Designing a small binder against a VOC domain-containing protein

A tyrosine on one of the target's strands was the landmark of this site, its ring offering a flat face for packing and a hydroxyl for hydrogen bonding. Around it lay more tyrosines and several acidic side chains. The target was a VOC domain-containing protein, and the binder was a helical miniprotein of 85 residues. All structures and outcomes here were computed from modelled interfaces, and none was measured.

Target sequence: MSPAMDTLGARERRIDYIEFASADLEASRAFFAQVFGWQFQAYGPDYLAFNDGRLDGGFYRAAAAPPADTGPLVVLYADDLAPVLEQFAAAGGQIVKPVFGFPGGSRFHFREPGGTTLAVWSERSV

Starting binder sequence: DLVDRLERLSDEDKREFARAFLRAVADLPLRGLREVFAEAAERVIEEGPEAFREDLRAMALFVEHRGRRFFSEEDLRELESILRR

The landmark was target Tyr43. In the starting model, binder Phe37 on helix 3 packed against it, as did Ala58, Leu61, Phe62 and His65 on helix 4, with His65 adding a hydrogen bond. The backbone of binder Gly32 and Leu33 hydrogen-bonded to target Glu19, while binder Leu30 and Phe70 lay against target Tyr17. Each step mutated the incumbent, meaning the best design so far, and was compared with it. Mutations always refer to the binder.

The first step made L30N+R69Y, and in simulations the variant bound far less favorably than the incumbent. Binder Arg69, on helix 4, had formed salt bridges with target Asp16 and Asp56 and a hydrogen bond to the Asp16 backbone, despite the like charge of target Arg11 nearby. Tyrosine packed on target Tyr17 and Asp56 and hydrogen-bonded to the latter, but could not form salt bridges. In the binder's loop, Asn30 left target Tyr17 for Glu19 and Tyr60. The pose shifted, breaking the backbone bonds to Glu19 and the contact of binder Phe37 with target Tyr43. Either mutation could have contributed.

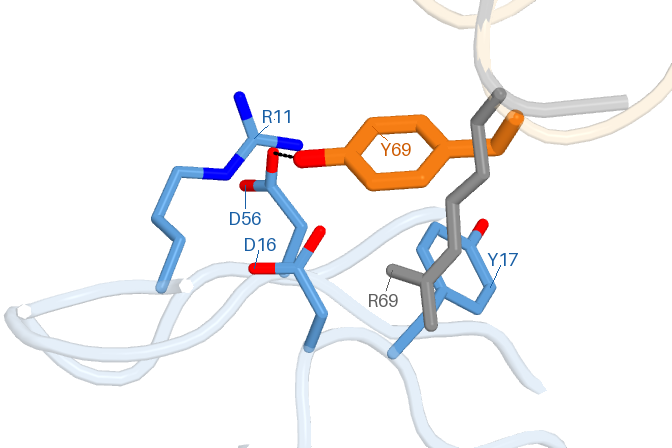
R69Y near target Arg11, Asp16, Tyr17 and Asp56, with the old binder laid onto the new pose, the old side chain gray, the new one orange and target residues blue. Dashes in these pictures mark polar contacts in a single prediction; a bond that most other predictions lack is treated as absent in the text.

Next came R43S, which left predicted affinity about unchanged. Binder Arg43, on helix 3, had formed a salt bridge with target Asp46, whereas serine made no lasting contact. That bridge apparently added little, as often happens when water competes for charged groups. The incumbent stayed.

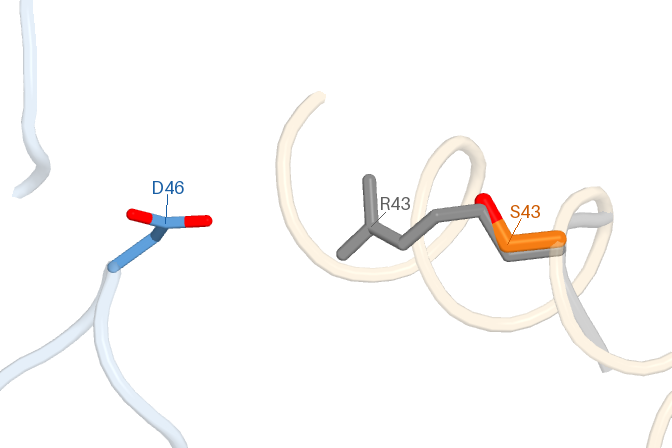
R43S beside target Asp46.

With L30F+R69F, the predicted interaction suffered badly. Phenylalanine replaced both the binder leucine resting on target Tyr17 and the arginine bridging target Asp16 and Asp56. The variant could not be placed reliably, so its contacts were unknown. Losing the positive charge was a plausible cause, although the added bulk in the loop could also have mattered.

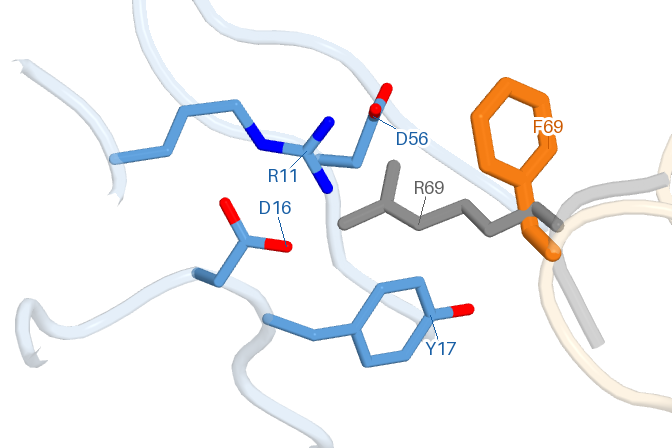
R69F with target Arg11, Asp16, Tyr17 and Asp56.

In silico, the affinity of V36R+R69F declined steeply relative to the incumbent. Binder Val36, on helix 3, had packed against target Asp46. An arginine there might in principle have paired with that acid, but no dependable pose emerged. Because Arg69 was removed as well, the step gave no separate verdict on position 36.

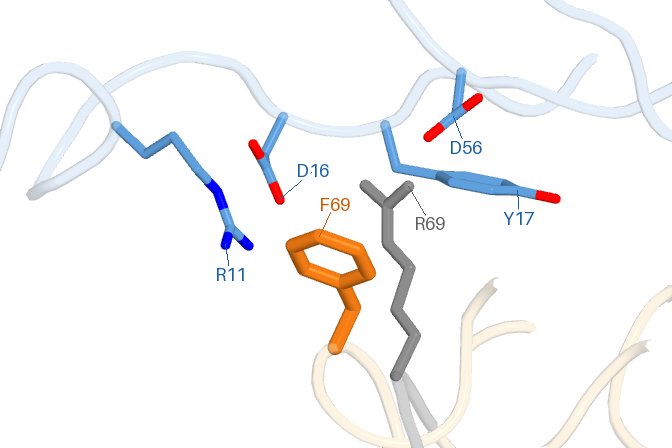
R69F amid target Arg11, Asp16, Tyr17 and Asp56.

The F37L variant bound much less favorably in simulations. Binder Phe37 had reached from helix 3 to target Tyr43, and leucine kept no steady contact with the target. This single mutation suggested that being hydrophobic was not enough here, and that the ring's reach and broad face mattered.

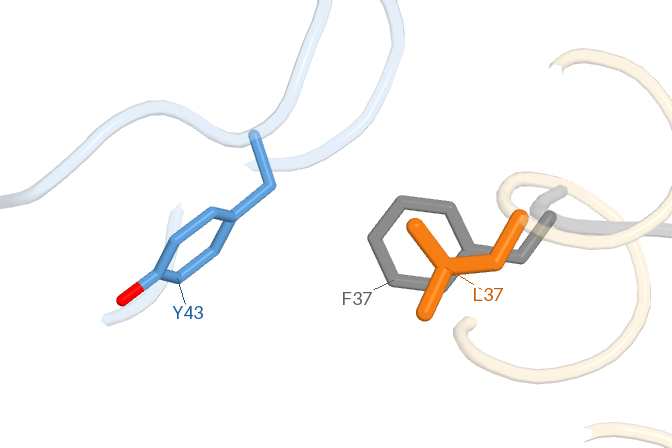
F37L next to target Tyr43.

Making L33R+V36L sharply lowered predicted affinity. Binder Leu33 had packed on target Tyr47 while its backbone bonded to Glu19, and binder Val36 had touched target Asp46. The new complex was too uncertain to read. A charge in a nonpolar packing position, or a larger side chain one turn along the helix, may have disrupted the fit.

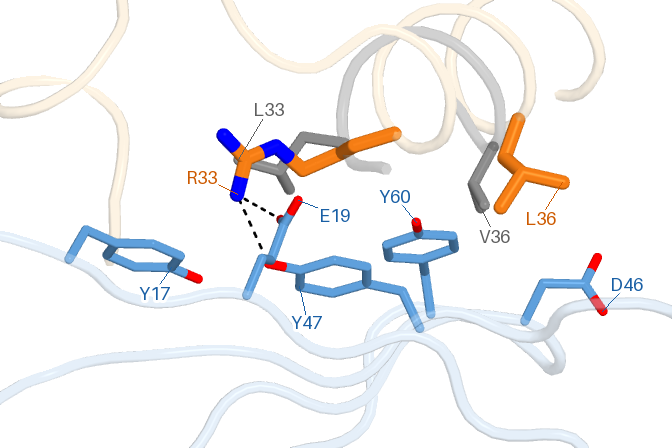
L33R+V36L with target Tyr17, Glu19, Asp46, Tyr47 and Tyr60.

For G32Y+R43Y, the modelled interaction suffered greatly, and no trustworthy pose was found. The pair put rings in place of the glycine bonded to target Glu19 and the arginine paired with target Asp46. Since serine had shown that the Asp46 bridge was dispensable, suspicion fell on position 32, though a tyrosine at binder position 43 could have caused trouble of its own.

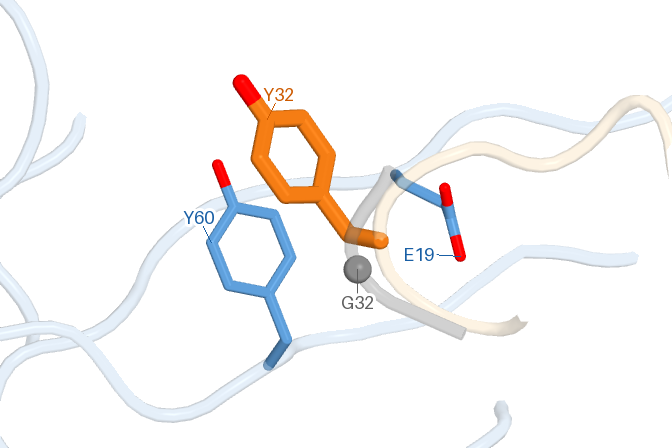
G32Y near target Glu19 and Tyr60.

The computed affinity of L30N+F37M declined relative to the incumbent. Binder Asn30 gave up the leucine's packing on target Tyr17, hydrogen-bonding instead to Glu19 and Tyr60, while binder Met37 lay on target Tyr47 in place of Tyr43. Binder Leu33, Phe62 and Arg69 gained packing on target Tyr60, Tyr47 and Tyr17, respectively. However, the backbone bonds to Glu19 vanished, as they had in the earlier Asn30 variant. The asparagine may have competed for that carboxylate, and the new contacts evidently did not repay the losses.

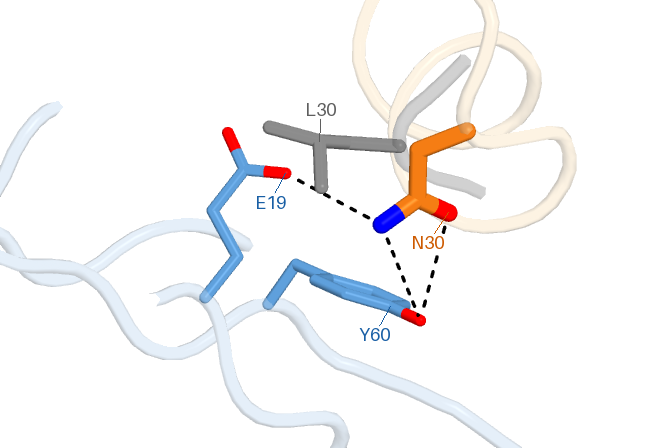
L30N with target Glu19 and Tyr60, the old binder laid onto the new pose.

In simulations, G32I bound far less favorably than the incumbent. With no side chain beyond a hydrogen, binder Gly32 had brought the start of helix 3 close enough for a backbone bond to target Glu19. The isoleucine variant had no reliable pose. Its branched side chain probably obstructed that approach or strained the local backbone.

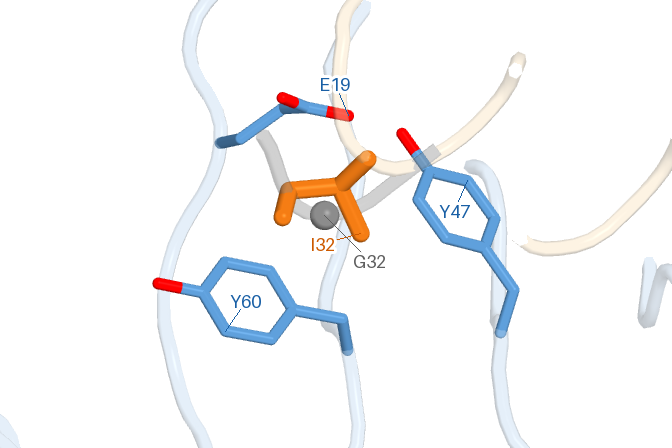
G32I among target Glu19, Tyr47 and Tyr60.

R69W lowered predicted affinity by a wide margin. The tryptophan packed on target Tyr17 and Asp56, but the arginine's salt bridges and its bond to the Asp16 backbone were gone. This step isolated position 69, and it implied that aromatic packing was a poor substitute for a positive, hydrogen-bonding group beside the target's aspartates.

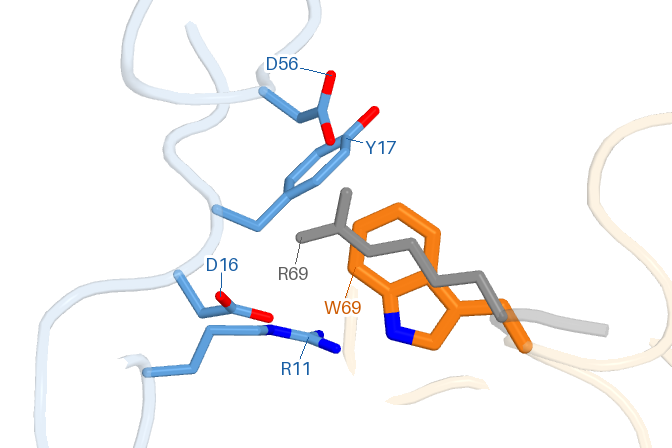
R69W against target Arg11, Asp16, Tyr17 and Asp56.

With L33E+R69E, the predicted interaction suffered severely, and the binder's placement was unresolved. One glutamate replaced the leucine near target Tyr47 and Glu19, and the other reversed the charge facing target Asp16 and Asp56. Repulsion was plausible at both positions, and any attraction to target Arg11 was apparently insufficient.

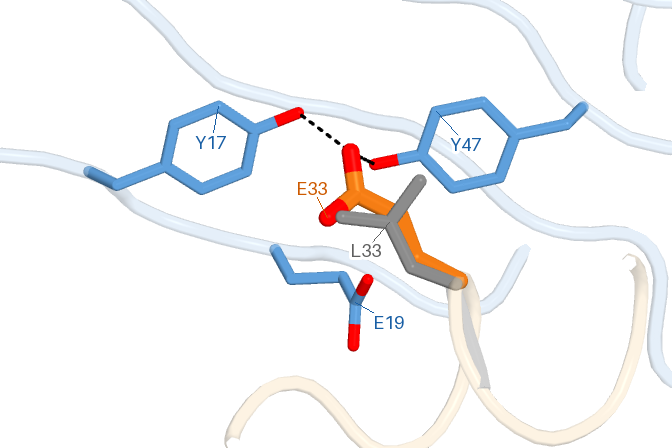
L33E near target Tyr17, Glu19 and Tyr47.

In silico, the affinity of R31K+D55Y improved over the incumbent. Binder Arg31, on helix 3, had only grazed target Glu19, whereas Lys31 bonded to it through the backbone. On helix 4, binder Asp55 had scarcely reached target Pro45, but Tyr55 packed against it, and binder Glu54 joined in. Aromatic rings stack well on proline, and removing an acid near target Asp46 may also have helped. The credit could not be divided, and both mutations were carried forward in the new incumbent.

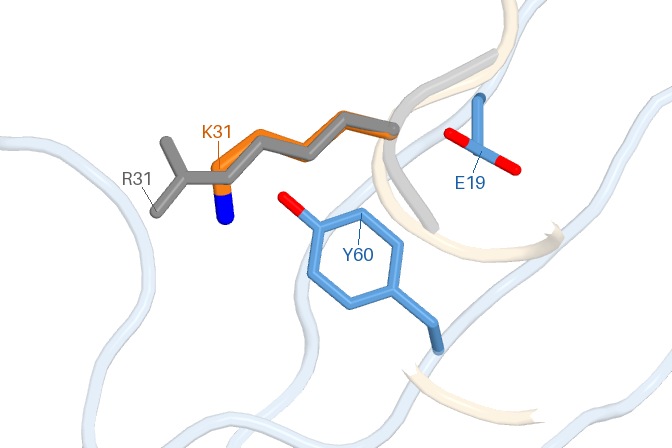
R31K beside target Glu19 and Tyr60.

The G32E variant of this design bound much less favorably in simulations. The glycine's backbone bond to target Glu19 gave way to a complex that could not be modelled with confidence. Glutamate may have repelled Glu19, but uncharged isoleucine had also fared badly, so lack of room or a need for glycine's flexibility was the more general explanation.

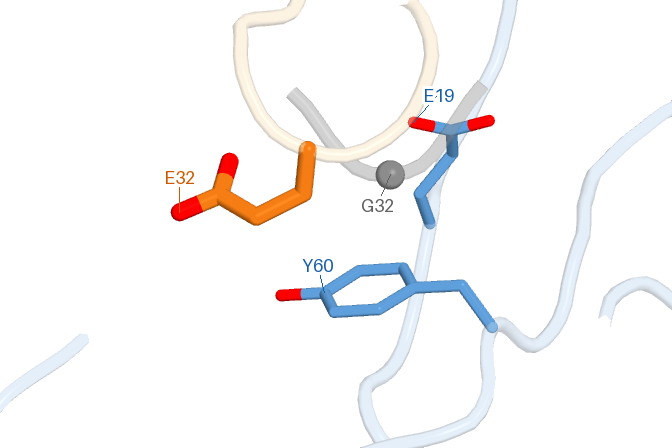
G32E with target Glu19 and Tyr60.

Introducing L33F+A58P lowered predicted affinity. Binder Phe33 kept the leucine's backbone bond to target Glu19 and its packing on Tyr47. Binder Pro58 touched target Tyr43, as alanine had, and also Gly44, while binder Glu54 lost its contact with target Pro45. These small differences did not clearly explain the decline. Proline lacks the amide hydrogen that a helix uses, so it may have distorted helix 4, but the phenylalanine could not be excluded.

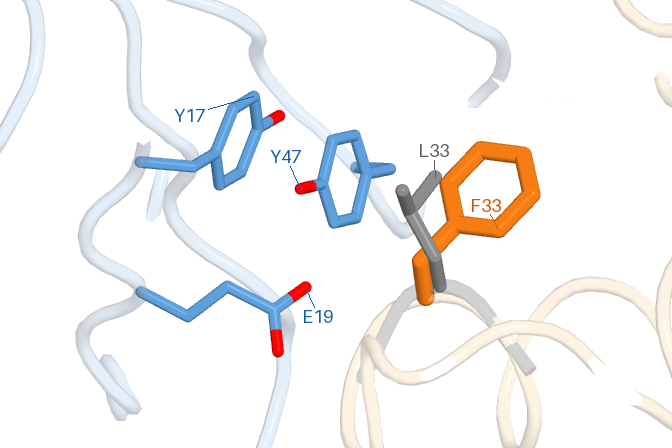
L33F among target Tyr17, Glu19 and Tyr47.

With A58G, the predicted interaction benefited. Binder Ala58 had packed on target Tyr43, while glycine only brushed Tyr43 and Gly44. Elsewhere, binder Val36 gained packing on target Tyr60, and binder Tyr55 on target Asp46. Glycine usually costs a helix some stability, but removing the methyl group perhaps let the surrounding surfaces settle closer. This variant became the incumbent.

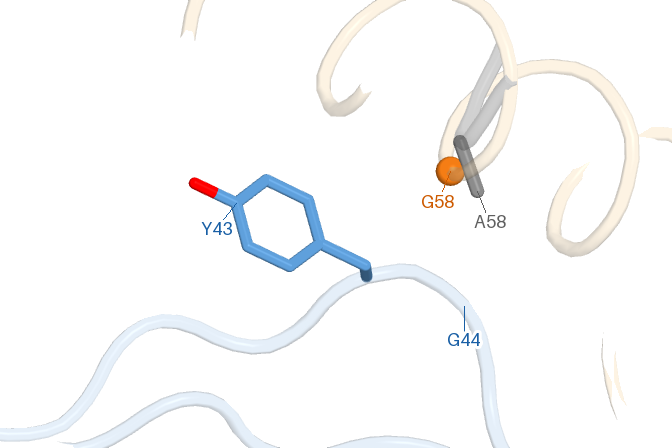
A58G opposite target Tyr43 and Gly44.

The computed affinity of L33M+R66K improved over that incumbent. Binder Met33 preserved the backbone bond to target Glu19 and the packing on Tyr47, and it also reached Tyr17, as suited a long, flexible, nonpolar side chain. On helix 4, binder Lys66 packed on target Tyr43 just as arginine had. Binder Phe37 gained contact with target Tyr47, while Arg69 stopped packing on target Asp56 but kept its salt bridges. Methionine made the more visible difference, though neither mutation was tested alone. Both were carried forward.

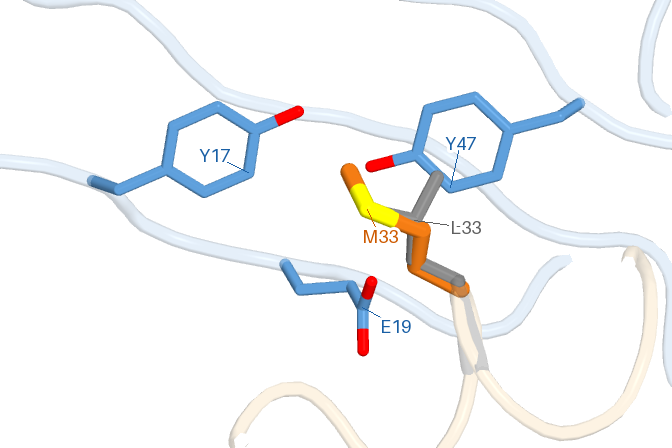
L33M with target Tyr17, Glu19 and Tyr47.

In simulations, L30M+F37I bound far less favorably than the incumbent. Binder Met30 packed on target Tyr17 and Glu19, as Leu30 did by this stage. Ile37, however, held neither of the phenylalanine's contacts with target Tyr43 and Tyr47. Binder Val36 also lost its packing on Tyr47, although binder Tyr55 gained a hydrogen bond to target Asp46. The resemblance to F37L pointed to the missing ring as the likelier cause.

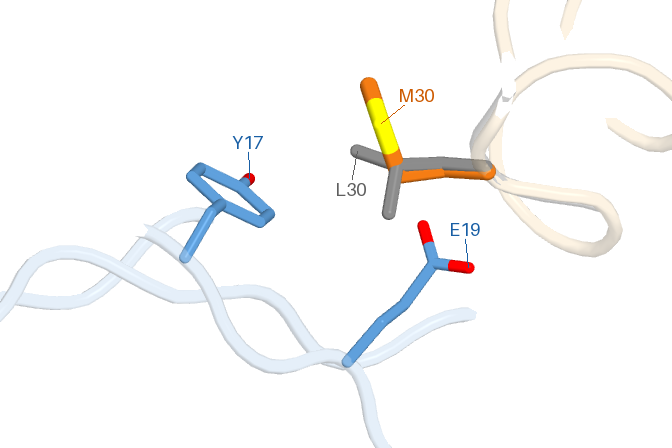
L30M against target Tyr17 and Glu19.

L30M+F62E greatly lowered predicted affinity. Binder Met30 again retained the leucine's contacts with target Tyr17 and Glu19. On helix 4, binder Phe62 had packed against target Tyr43, which glutamate hardly reached. Exchanging a ring for a charge probably left that tyrosine poorly covered, though a cost from Met30 remained possible. The incumbent stayed.

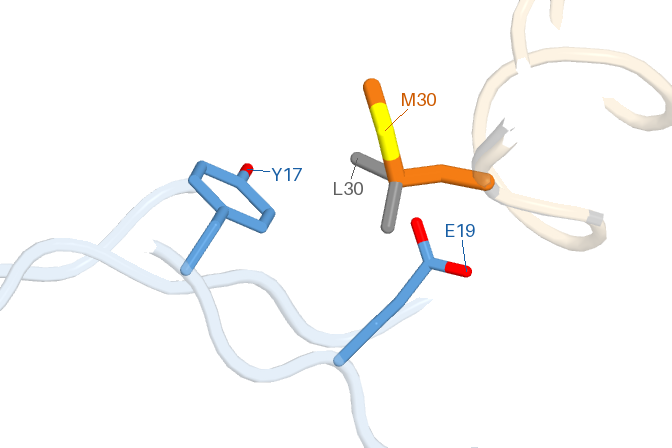
L30M beside target Tyr17 and Glu19.

The best design overall therefore carried R31K+L33M+D55Y+A58G+R66K. It was predicted to bind far better than the starting binder, and its interface was modelled with confidence.

Final binder sequence: DLVDRLERLSDEDKREFARAFLRAVADLPLKGMREVFAEAAERVIEEGPEAFREYLRGMALFVEHKGRRFFSEEDLRELESILRR

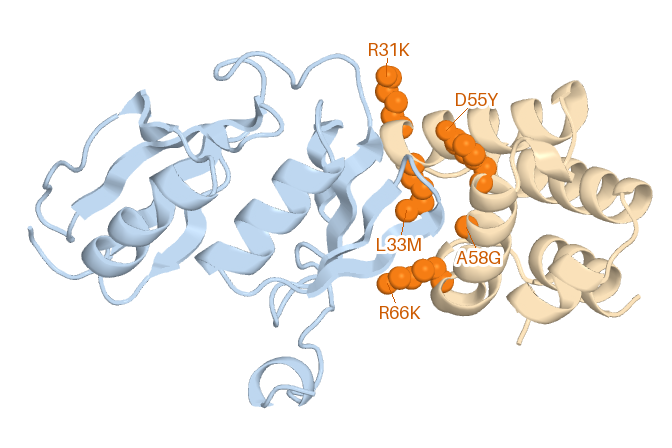
The whole final complex, with the target pale blue, the binder pale orange and the side chains that differ from the start shown as orange spheres.

Taken together, the predictions favored a binder that enclosed target Tyr43, with aromatic rings at binder positions 37 and 62, supported by Leu61, His65 and Lys66. Glycine was preferred to alanine at neighboring position 58. They also favored Arg69 facing target Asp16 and Asp56, and Gly32 where the binder's backbone met target Glu19. The best design had nonpolar side chains at the target's other tyrosines, including Leu30, Val36 and a flexible Met33 spanning Tyr17 and Tyr47, along with Tyr55 against target Pro45. Met33 and Tyr55 each arrived with a second mutation, so their individual value was less certain.

The predictions disfavored replacing Gly32, exchanging Arg69 for a ring, and substituting an aliphatic side chain for Phe37. On the weaker evidence of paired mutations, they also argued against a charge at binder position 33, an acid at 62 or 69, asparagine at 30 and proline at 58. The salt bridge from binder Arg43 to target Asp46 appeared optional. What the models rewarded was close packing on the target's tyrosines, an unobstructed backbone approach to Glu19 and a positive charge beside Asp16 and Asp56.